Engineer: The target is an AraC family transcriptional regulator from Pseudomonas cavernicola, possibly just one domain of it.

Target sequence: MAQGGSSYVEVLDRARFAISRMLLKETELSIKLIAELIGYSDAASFNRAFRRWTASTPQGWRLERQLRA

Starting nanobody: QVQLVESGGGLVQPGGSLRLSCAASGSDFSSSFMGWYRQAPGKQRELVAHISDTGFIDYADSVKGRFTISRDNAKNTVYLQMNSLKPEDTAVYYCNERKFDDDDDGGPPDPGSNSWGQGTQVTVSS

This is the structural model for those sequences.
Amino acid sequence: MAQGGSSYVEVLDRARFAISRMLLKETELSIKLIAELIGYSDAASFNRAFRRWTASTPQGWRLERQLRA
Amino acid sequence: QVQLVESGGGLVQPGGSLRLSCAASGSDFSSSFMGWYRQAPGKQRELVAHISDTGFIDYADSVKGRFTISRDNAKNTVYLQMNSLKPEDTAVYYCNERKFDDDDDGGPPDPGSNSWGQGTQVTVSS
């Protein structure tokens, strides 16, 4: 079935959101490397997307999770 | 300007449920990031749940599976359904509204870019 371009982008964004949170929580990979692994051209692009998803930076999000057991 | 009014807090036994509401006024609610934070005595304020303007949801690990955040843009209201409450959930719960930045080339981060409610007390005690 034909789908609008925005529905594909939404699925991709949802996947990137889920994967980035897993990598931030479960690994100590740098923000730059995580951005590359999930398909962003650079860390800045990833930071912008992550802020739109959570209103937090990837680093800030990670630190908050590390403070909880 | 922006006003956030929390309600629904109270005293509940362990295992109980509460539903918090936060009504927003004076803001463009549909484009806002909404969240719930909590602060227990002697501790720093911590994120509980967050929902973006486009429906991206994130929970603190300590509440995942027990709490559900939702929003009703027609009522300018964000909700927190809290189930299976535990004594460690005791805190003042704050509603937070954060403006969406249309890109990352805005000004420096500003603590004043967030709006906060006055809080509602949740006490879980047997």

Where is the site?

Analyst: On a mostly helical, arginine-rich surface. The nanobody's F56 lies against target D13, R14, F17 and W53, its D58 pairs with target R21 and R65, and its F33 and F100 rest on target R52. Numbering runs sequentially along each chain, with no antibody scheme. All structures and binding effects here are computed, and none is measured.

Engineer: The first trial is H50Y/I57L, both in CDR2. What happens?

Analyst: The predicted effect is negative. Binder H50 hydrogen bonds to the backbone of target T54, while I57 only grazes target F17 and R21. The variant has no reliable placement. Tyrosine may be too long for that bond, though I57L could also contribute.

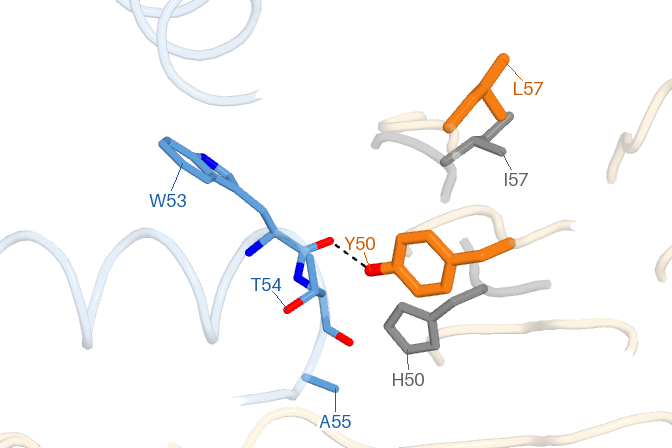
The H50Y/I57L site near target W53, T54 and A55, with old side chains gray, new ones orange and target residues blue. Throughout, dashed lines are the polar contacts of just the one model drawn; a bond that most other predictions lack is treated as absent in the text.

Engineer: What about Y59D/G107A?

Analyst: Predicted affinity increases, and this becomes the parent sequence. In CDR2, the backbone bond from position 59 to target R65 fades to a slight touch, and CDR3 position 107 has no lasting contact either way. The contacts don't explain the gain, although an added acid may suit this basic surface.

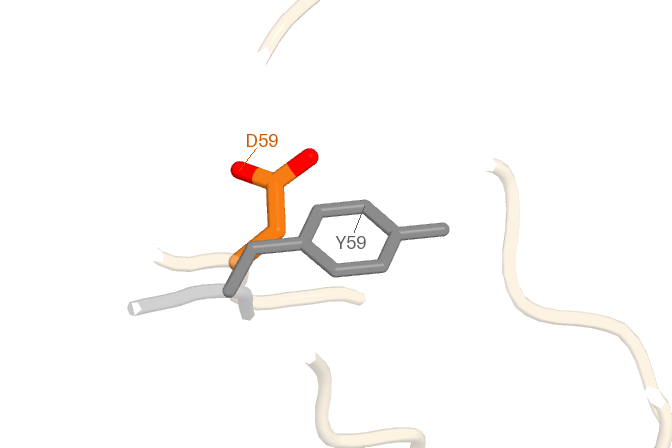
Y59D, with no target residue close enough to draw.

Engineer: And H50Q/P108F?

Analyst: The pair is predicted to be harmless, with no clear gain, so the parent sequence stays. Glutamine's amide can donate a hydrogen bond as histidine does, and it keeps the link to target T54's backbone. In CDR3, the new F108 just brushes target E64.

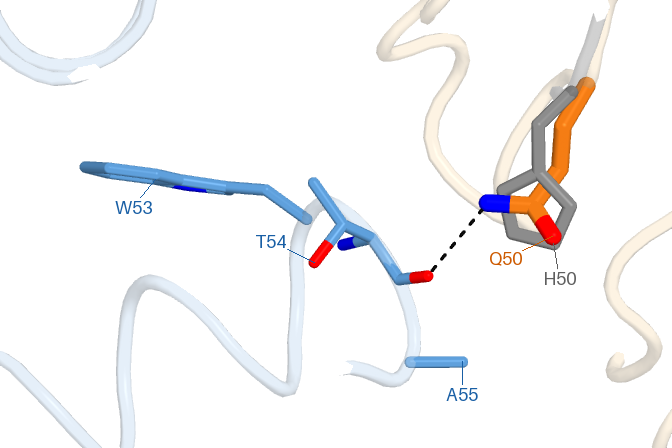
H50Q beside target W53, T54 and A55.

Engineer: How does F100W/D102T/D105E, all in CDR3, fare?

Analyst: It comes out behind in the prediction, with no dependable pose. Binder F100 lies against target R51 and R52, whereas D102 and D105 make little or no contact. Arginines often welcome aromatic rings, but tryptophan may be too bulky here.

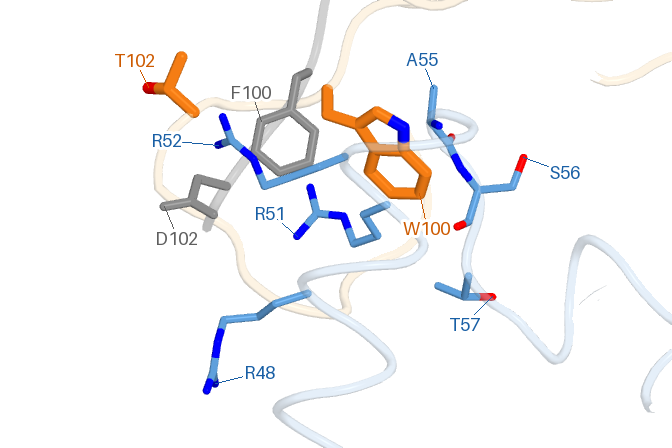
F100W and D102T, with target R48, R51, R52 and A55.

Engineer: What does D58Y/P109V do?

Analyst: Predicted affinity decreases sharply, and the complex becomes uncertain. Binder D58 forms salt bridges with target R21 and R65 and hydrogen bonds to target W61, while P109 in CDR3 only skims target A55. Tyrosine lacks the charge for those bridges, which is the likelier cause.

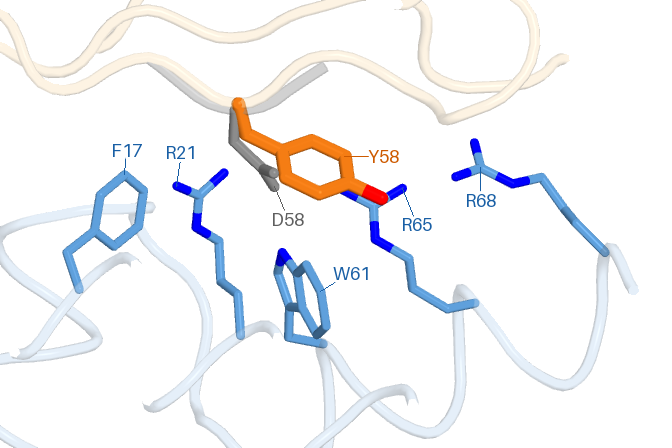
D58Y laid onto the earlier design's pose, near target R21, W61 and R65.

Engineer: Next is F33T/D53R/F56L.

Analyst: The predicted effect is strongly negative, leaving no trustworthy pose. In the parent sequence, F33 of CDR1 covers target R52, T54 and A55, D53 pairs with target R52, and F56 fills the patch around target F17 and W53. Shrinking the rings and facing arginine with arginine could each hurt.

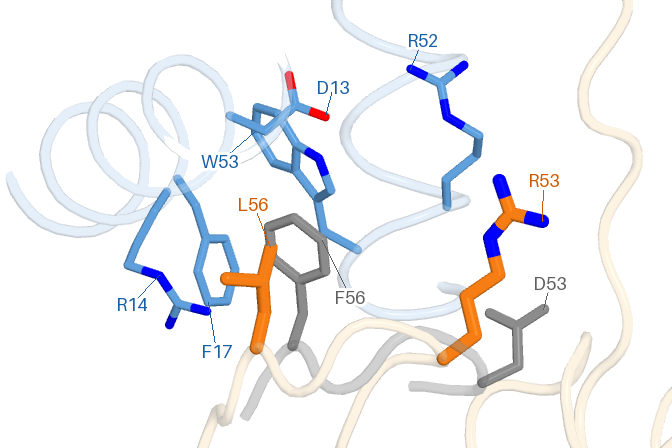
F56L and D53R, with target R14, F17, R52 and W53.

Engineer: And G55D/D59G in CDR2?

Analyst: Predicted affinity is about unchanged, and neither is kept. Binder position 55 still bonds to target R14 through its backbone, which probably explains its tolerance. Position 59 stays in marginal contact with target R65.

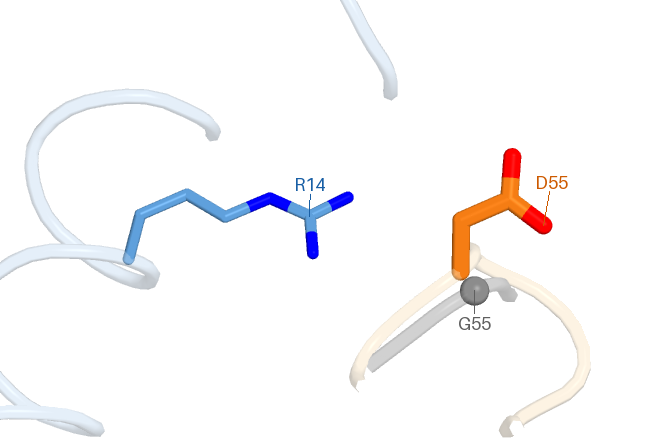
G55D next to target R14.

Engineer: What comes of D53R/D58S/D104E?

Analyst: It falls far behind in the prediction and cannot be placed with confidence. Binder D53 and D58 give up the charges that pair with target R52, R21 and R65, a plausible cause. D104 in CDR3 bonds to target R51 through its backbone, which glutamate could in principle preserve.

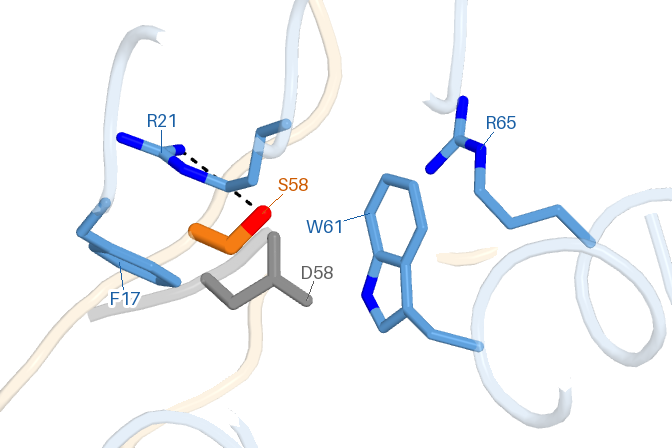
D58S among target F17, R21, W61 and R65.

Engineer: How about T54D/A107K?

Analyst: This is predicted to be harmful, and the pose is uncertain. Binder T54 in CDR2 offers its backbone to target R14, and A107 has no stable contact. Aspartate might disturb the loop, or lysine might be repelled by the basic surface, but the contacts don't settle it.

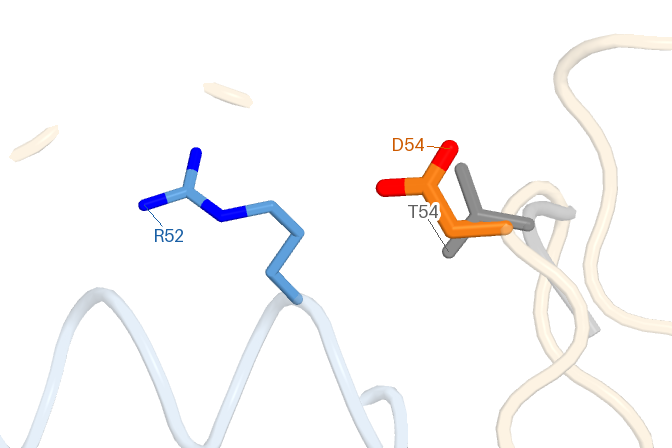
T54D near target R52.

Engineer: Then D58Y/D101Y?

Analyst: Predicted affinity drops steeply, with no convincing placement. Binder D101 in CDR3 makes a backbone bond to target R51, and D58 holds target R21, W61 and R65. Both substitutions remove negative charge from a binder facing arginines.

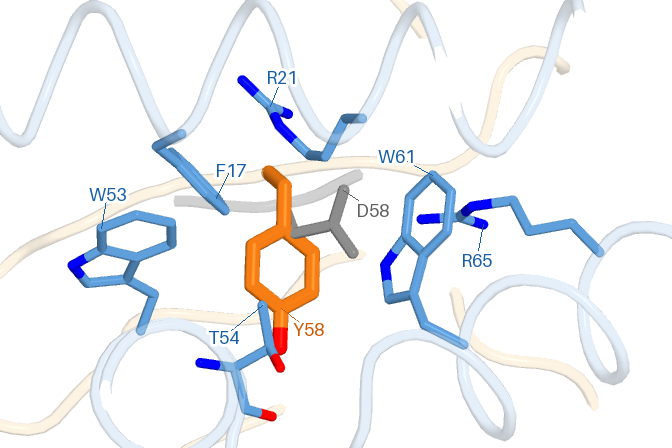
D58Y overlaid on the earlier design's pose, with target R21, W53, W61 and R65.

Engineer: And D58Y/D101E?

Analyst: The predicted effect is again strongly negative, and the pose unresolved. Keeping an acid at binder position 101 brings no rescue. Every variant lacking D58 fares badly, which suggests its salt bridges matter, though it is never changed alone.

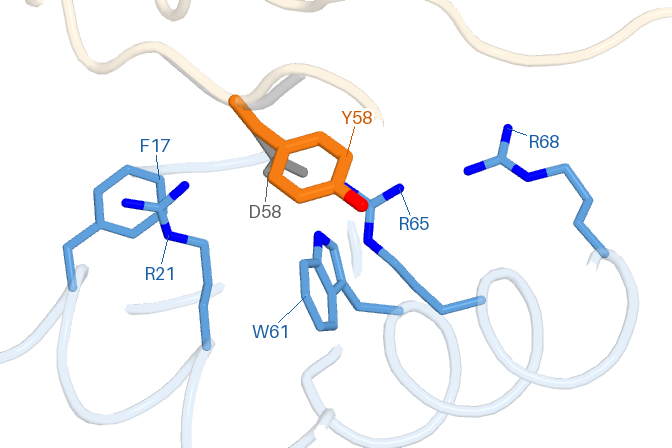
D58Y superimposed on the earlier design's pose, beside target F17, R21, W61 and R65.

Engineer: What about F33L/F56Y?

Analyst: It comes out behind in the prediction. Binder L33 still meets target T54 and A55 but loses target R52, while Y56 touches the same residues as phenylalanine. New CDR3 contacts with target A55 and S56 don't compensate. The missing ring against arginine may be responsible, but the added hydroxyl could also cost something.

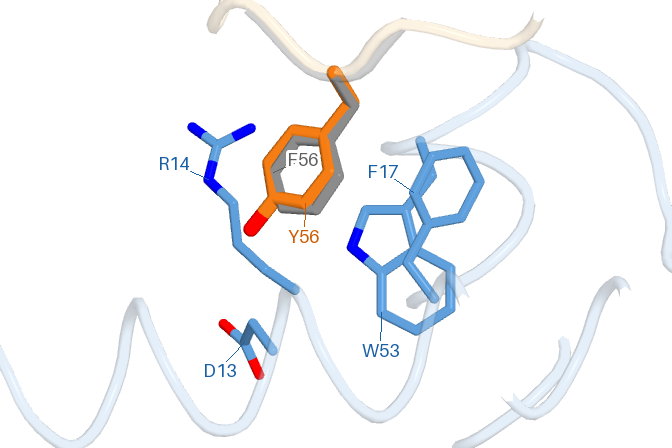
F56Y with target D13, R14, F17 and W53.

Engineer: How does H50Q/G55Y/R98Y do?

Analyst: Predicted affinity increases greatly, making this the parent sequence. Binder Q50 and Y55 preserve the bonds to target T54 and R14. In CDR3, R98 only grazes target A55 and S56, whereas Y98 settles against A55. Binder F33 also reaches target W53, and framework D61 pairs with target R65. Trading a positive charge for a ring plausibly suits this surface, but no substitution is isolated.

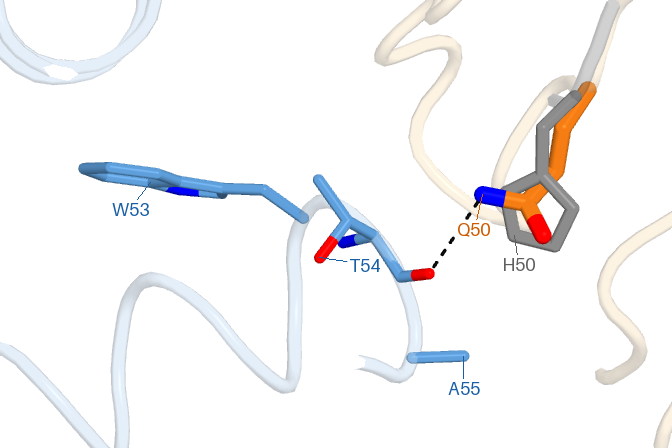
H50Q in the vicinity of target W53, T54 and A55.

Engineer: What happens with Y55G/D59Y/Y98R?

Analyst: These reversions are predicted to be very harmful. Binder G55 still bonds to target R14 and R98 touches target A55, but position 59 loses its backbone bond to target R65, and binder D61 its bridge to that arginine. Q50 remains, so it seems insufficient for the preceding gain.

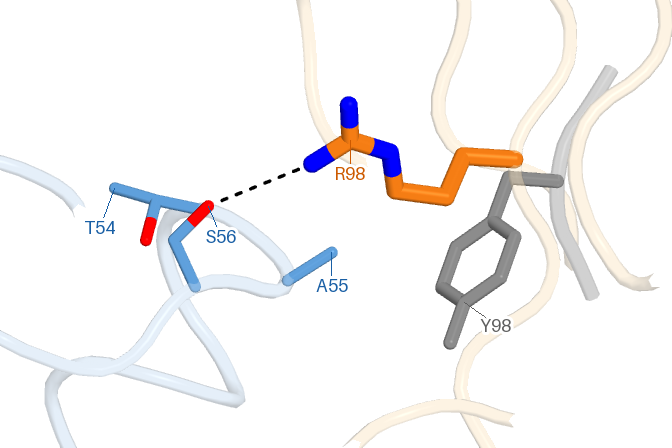
Y98R near target T54, A55 and S56.

Engineer: And D59Y/N114Q?

Analyst: The predicted effect is neutral, so the parent sequence stands. Binder Y59 keeps the backbone bond to target R65, although binder D61 loses its bridge there. Position 114 in CDR3 makes no lasting contact. This points to positions 55 and 98 as likelier sources of the previous loss.

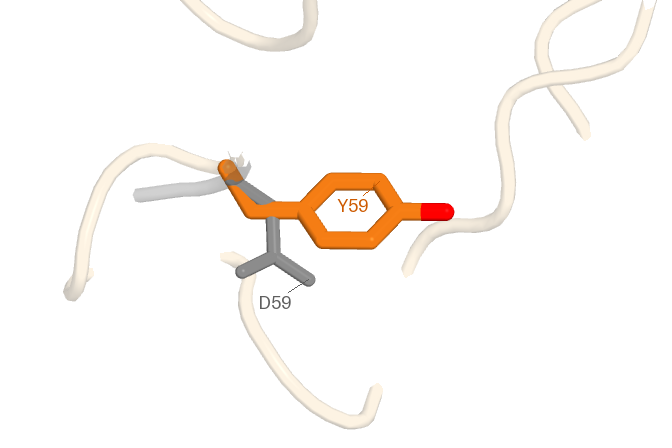
D59Y, with no target residue within drawing range.

Engineer: What does P108F/N114Q give?

Analyst: The predicted effect is positive, and both substitutions join the parent sequence. Where binder P108 has no stable contact, F108 lies on target G60, whose lack of a side chain leaves room for a ring. Binder A107 gains a backbone-to-backbone bond with target T57, and P109 settles on target A55. Q114 stays unengaged, so P108F looks the likelier contributor, though its earlier neutral showing with H50Q suggests context matters.

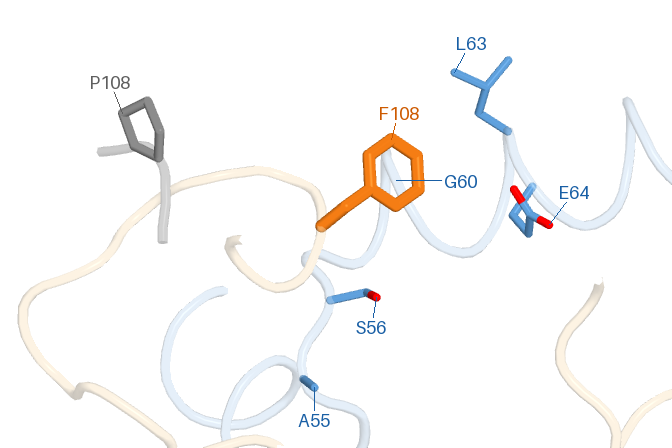
P108F, with the old binder laid onto the new pose, near target G60, L63 and E64.

Engineer: Next, D53E/Y98F/F100G.

Analyst: Predicted affinity decreases substantially. Binder E53 loses the bridge to target R52 despite keeping its charge. F98 stays on target A55 but lacks the hydroxyl to bond with target R51, and G100 abandons both arginines. Binder D101 and D104 also lose their backbone bonds to R51. The blame could be shared.

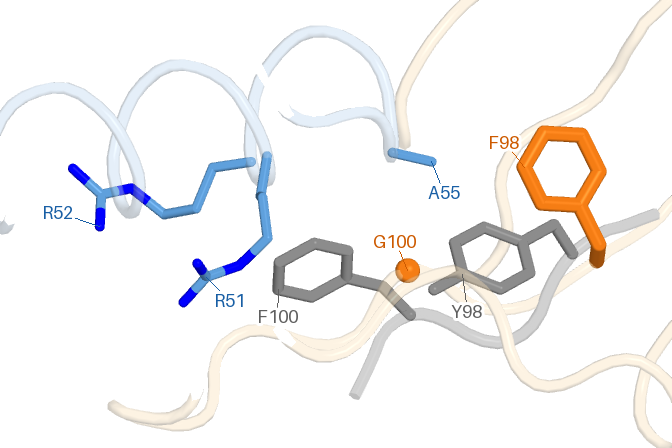
Y98F and F100G, with target R51, R52 and A55.

Engineer: And S52Y/Y55D/F56D?

Analyst: This lands far behind in the prediction, without a credible pose. Binder S52 in CDR2 sits at the fringe of target R52 and W53, where tyrosine may not fit. Aspartate at binder position 55 is tolerated in an earlier trial, so F56D is more suspect: it replaces a ring with a charge beside target F17, W53 and the acidic D13.

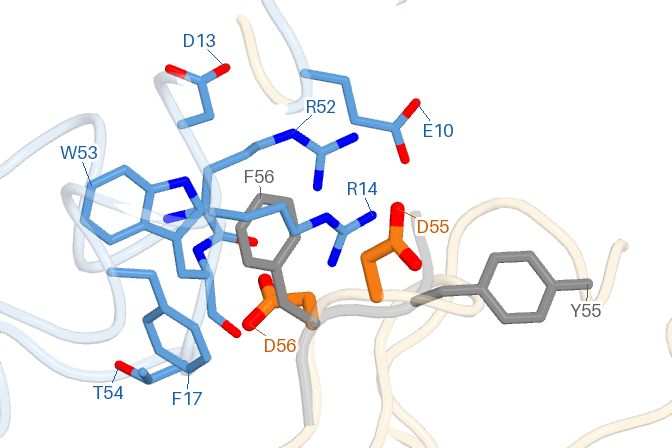
F56D and Y55D laid onto the earlier design's pose, with target D13, R14, F17 and W53.

Engineer: What about F33Y/A107F/F108P?

Analyst: The predicted effect is strongly negative. Binder Y33 gains a hydrogen bond to target R52's backbone but loses target W53 and T54. F107 no longer bonds to target T57, and P108 leaves target G60. The added bond apparently cannot offset these losses.

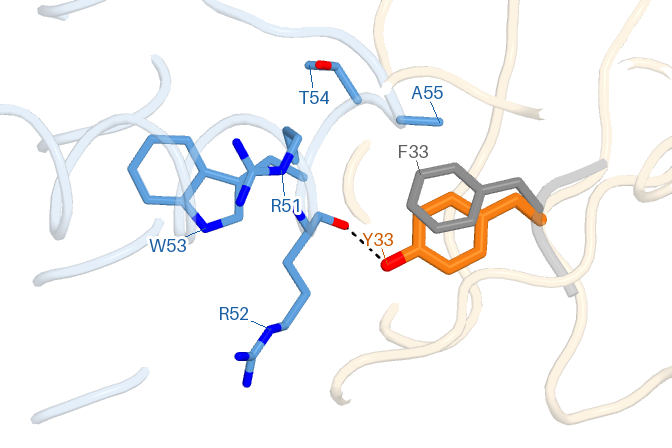
F33Y among target R52, W53, T54 and A55.

Engineer: Which design is best overall?

Analyst: The one carrying H50Q/G55Y/Y59D/R98Y/G107A/P108F/N114Q. It comes out far ahead of the start in the prediction, with a confidently modelled interface.

Final sequence: QVQLVESGGGLVQPGGSLRLSCAASGSDFSSSFMGWYRQAPGKQRELVAQISDTYFIDDADSVKGRFTISRDNAKNTVYLQMNSLKPEDTAVYYCNEYKFDDDDDGAFPDPGSQSWGQGTQVTVSS

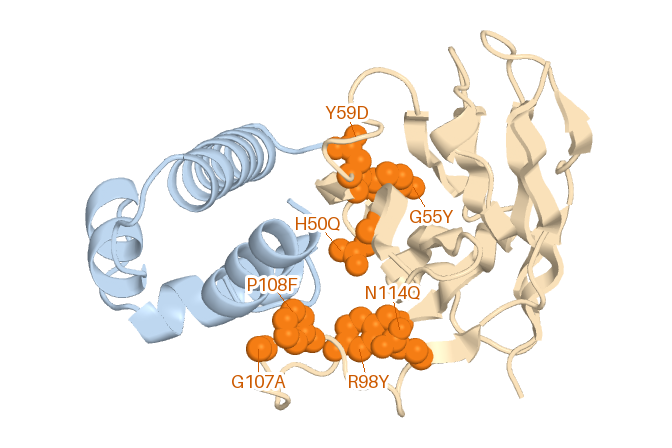
The whole final complex, target pale blue and binder pale orange, with side chains that differ from the start as orange spheres.

Engineer: So what does this target want from a binder?

Analyst: The predictions favor precisely placed acids and aromatic rings, though these preferences are inferred from combined substitutions. Binder D58 pairs with target R21 and R65, D53 with target R52, and D61 with target K25. Phenylalanine suits binder position 56 against target F17 and W53, position 33 across target R52 to A55, position 100 on target R51 and R52, and, in this background, position 108 over target G60. Tyrosine at binder position 98 meets both target R51 and A55.

Histidine or glutamine at binder position 50 serves the backbone of target T54. Binder positions 55 and 59 act through their backbones and accept varied side chains, though Y55 belongs to the largest predicted gain. The predictions disfavor removing the acids at binder positions 53 and 58, adding positive charge near this basic surface, and shrinking or enlarging the rings at 33, 56 and 100.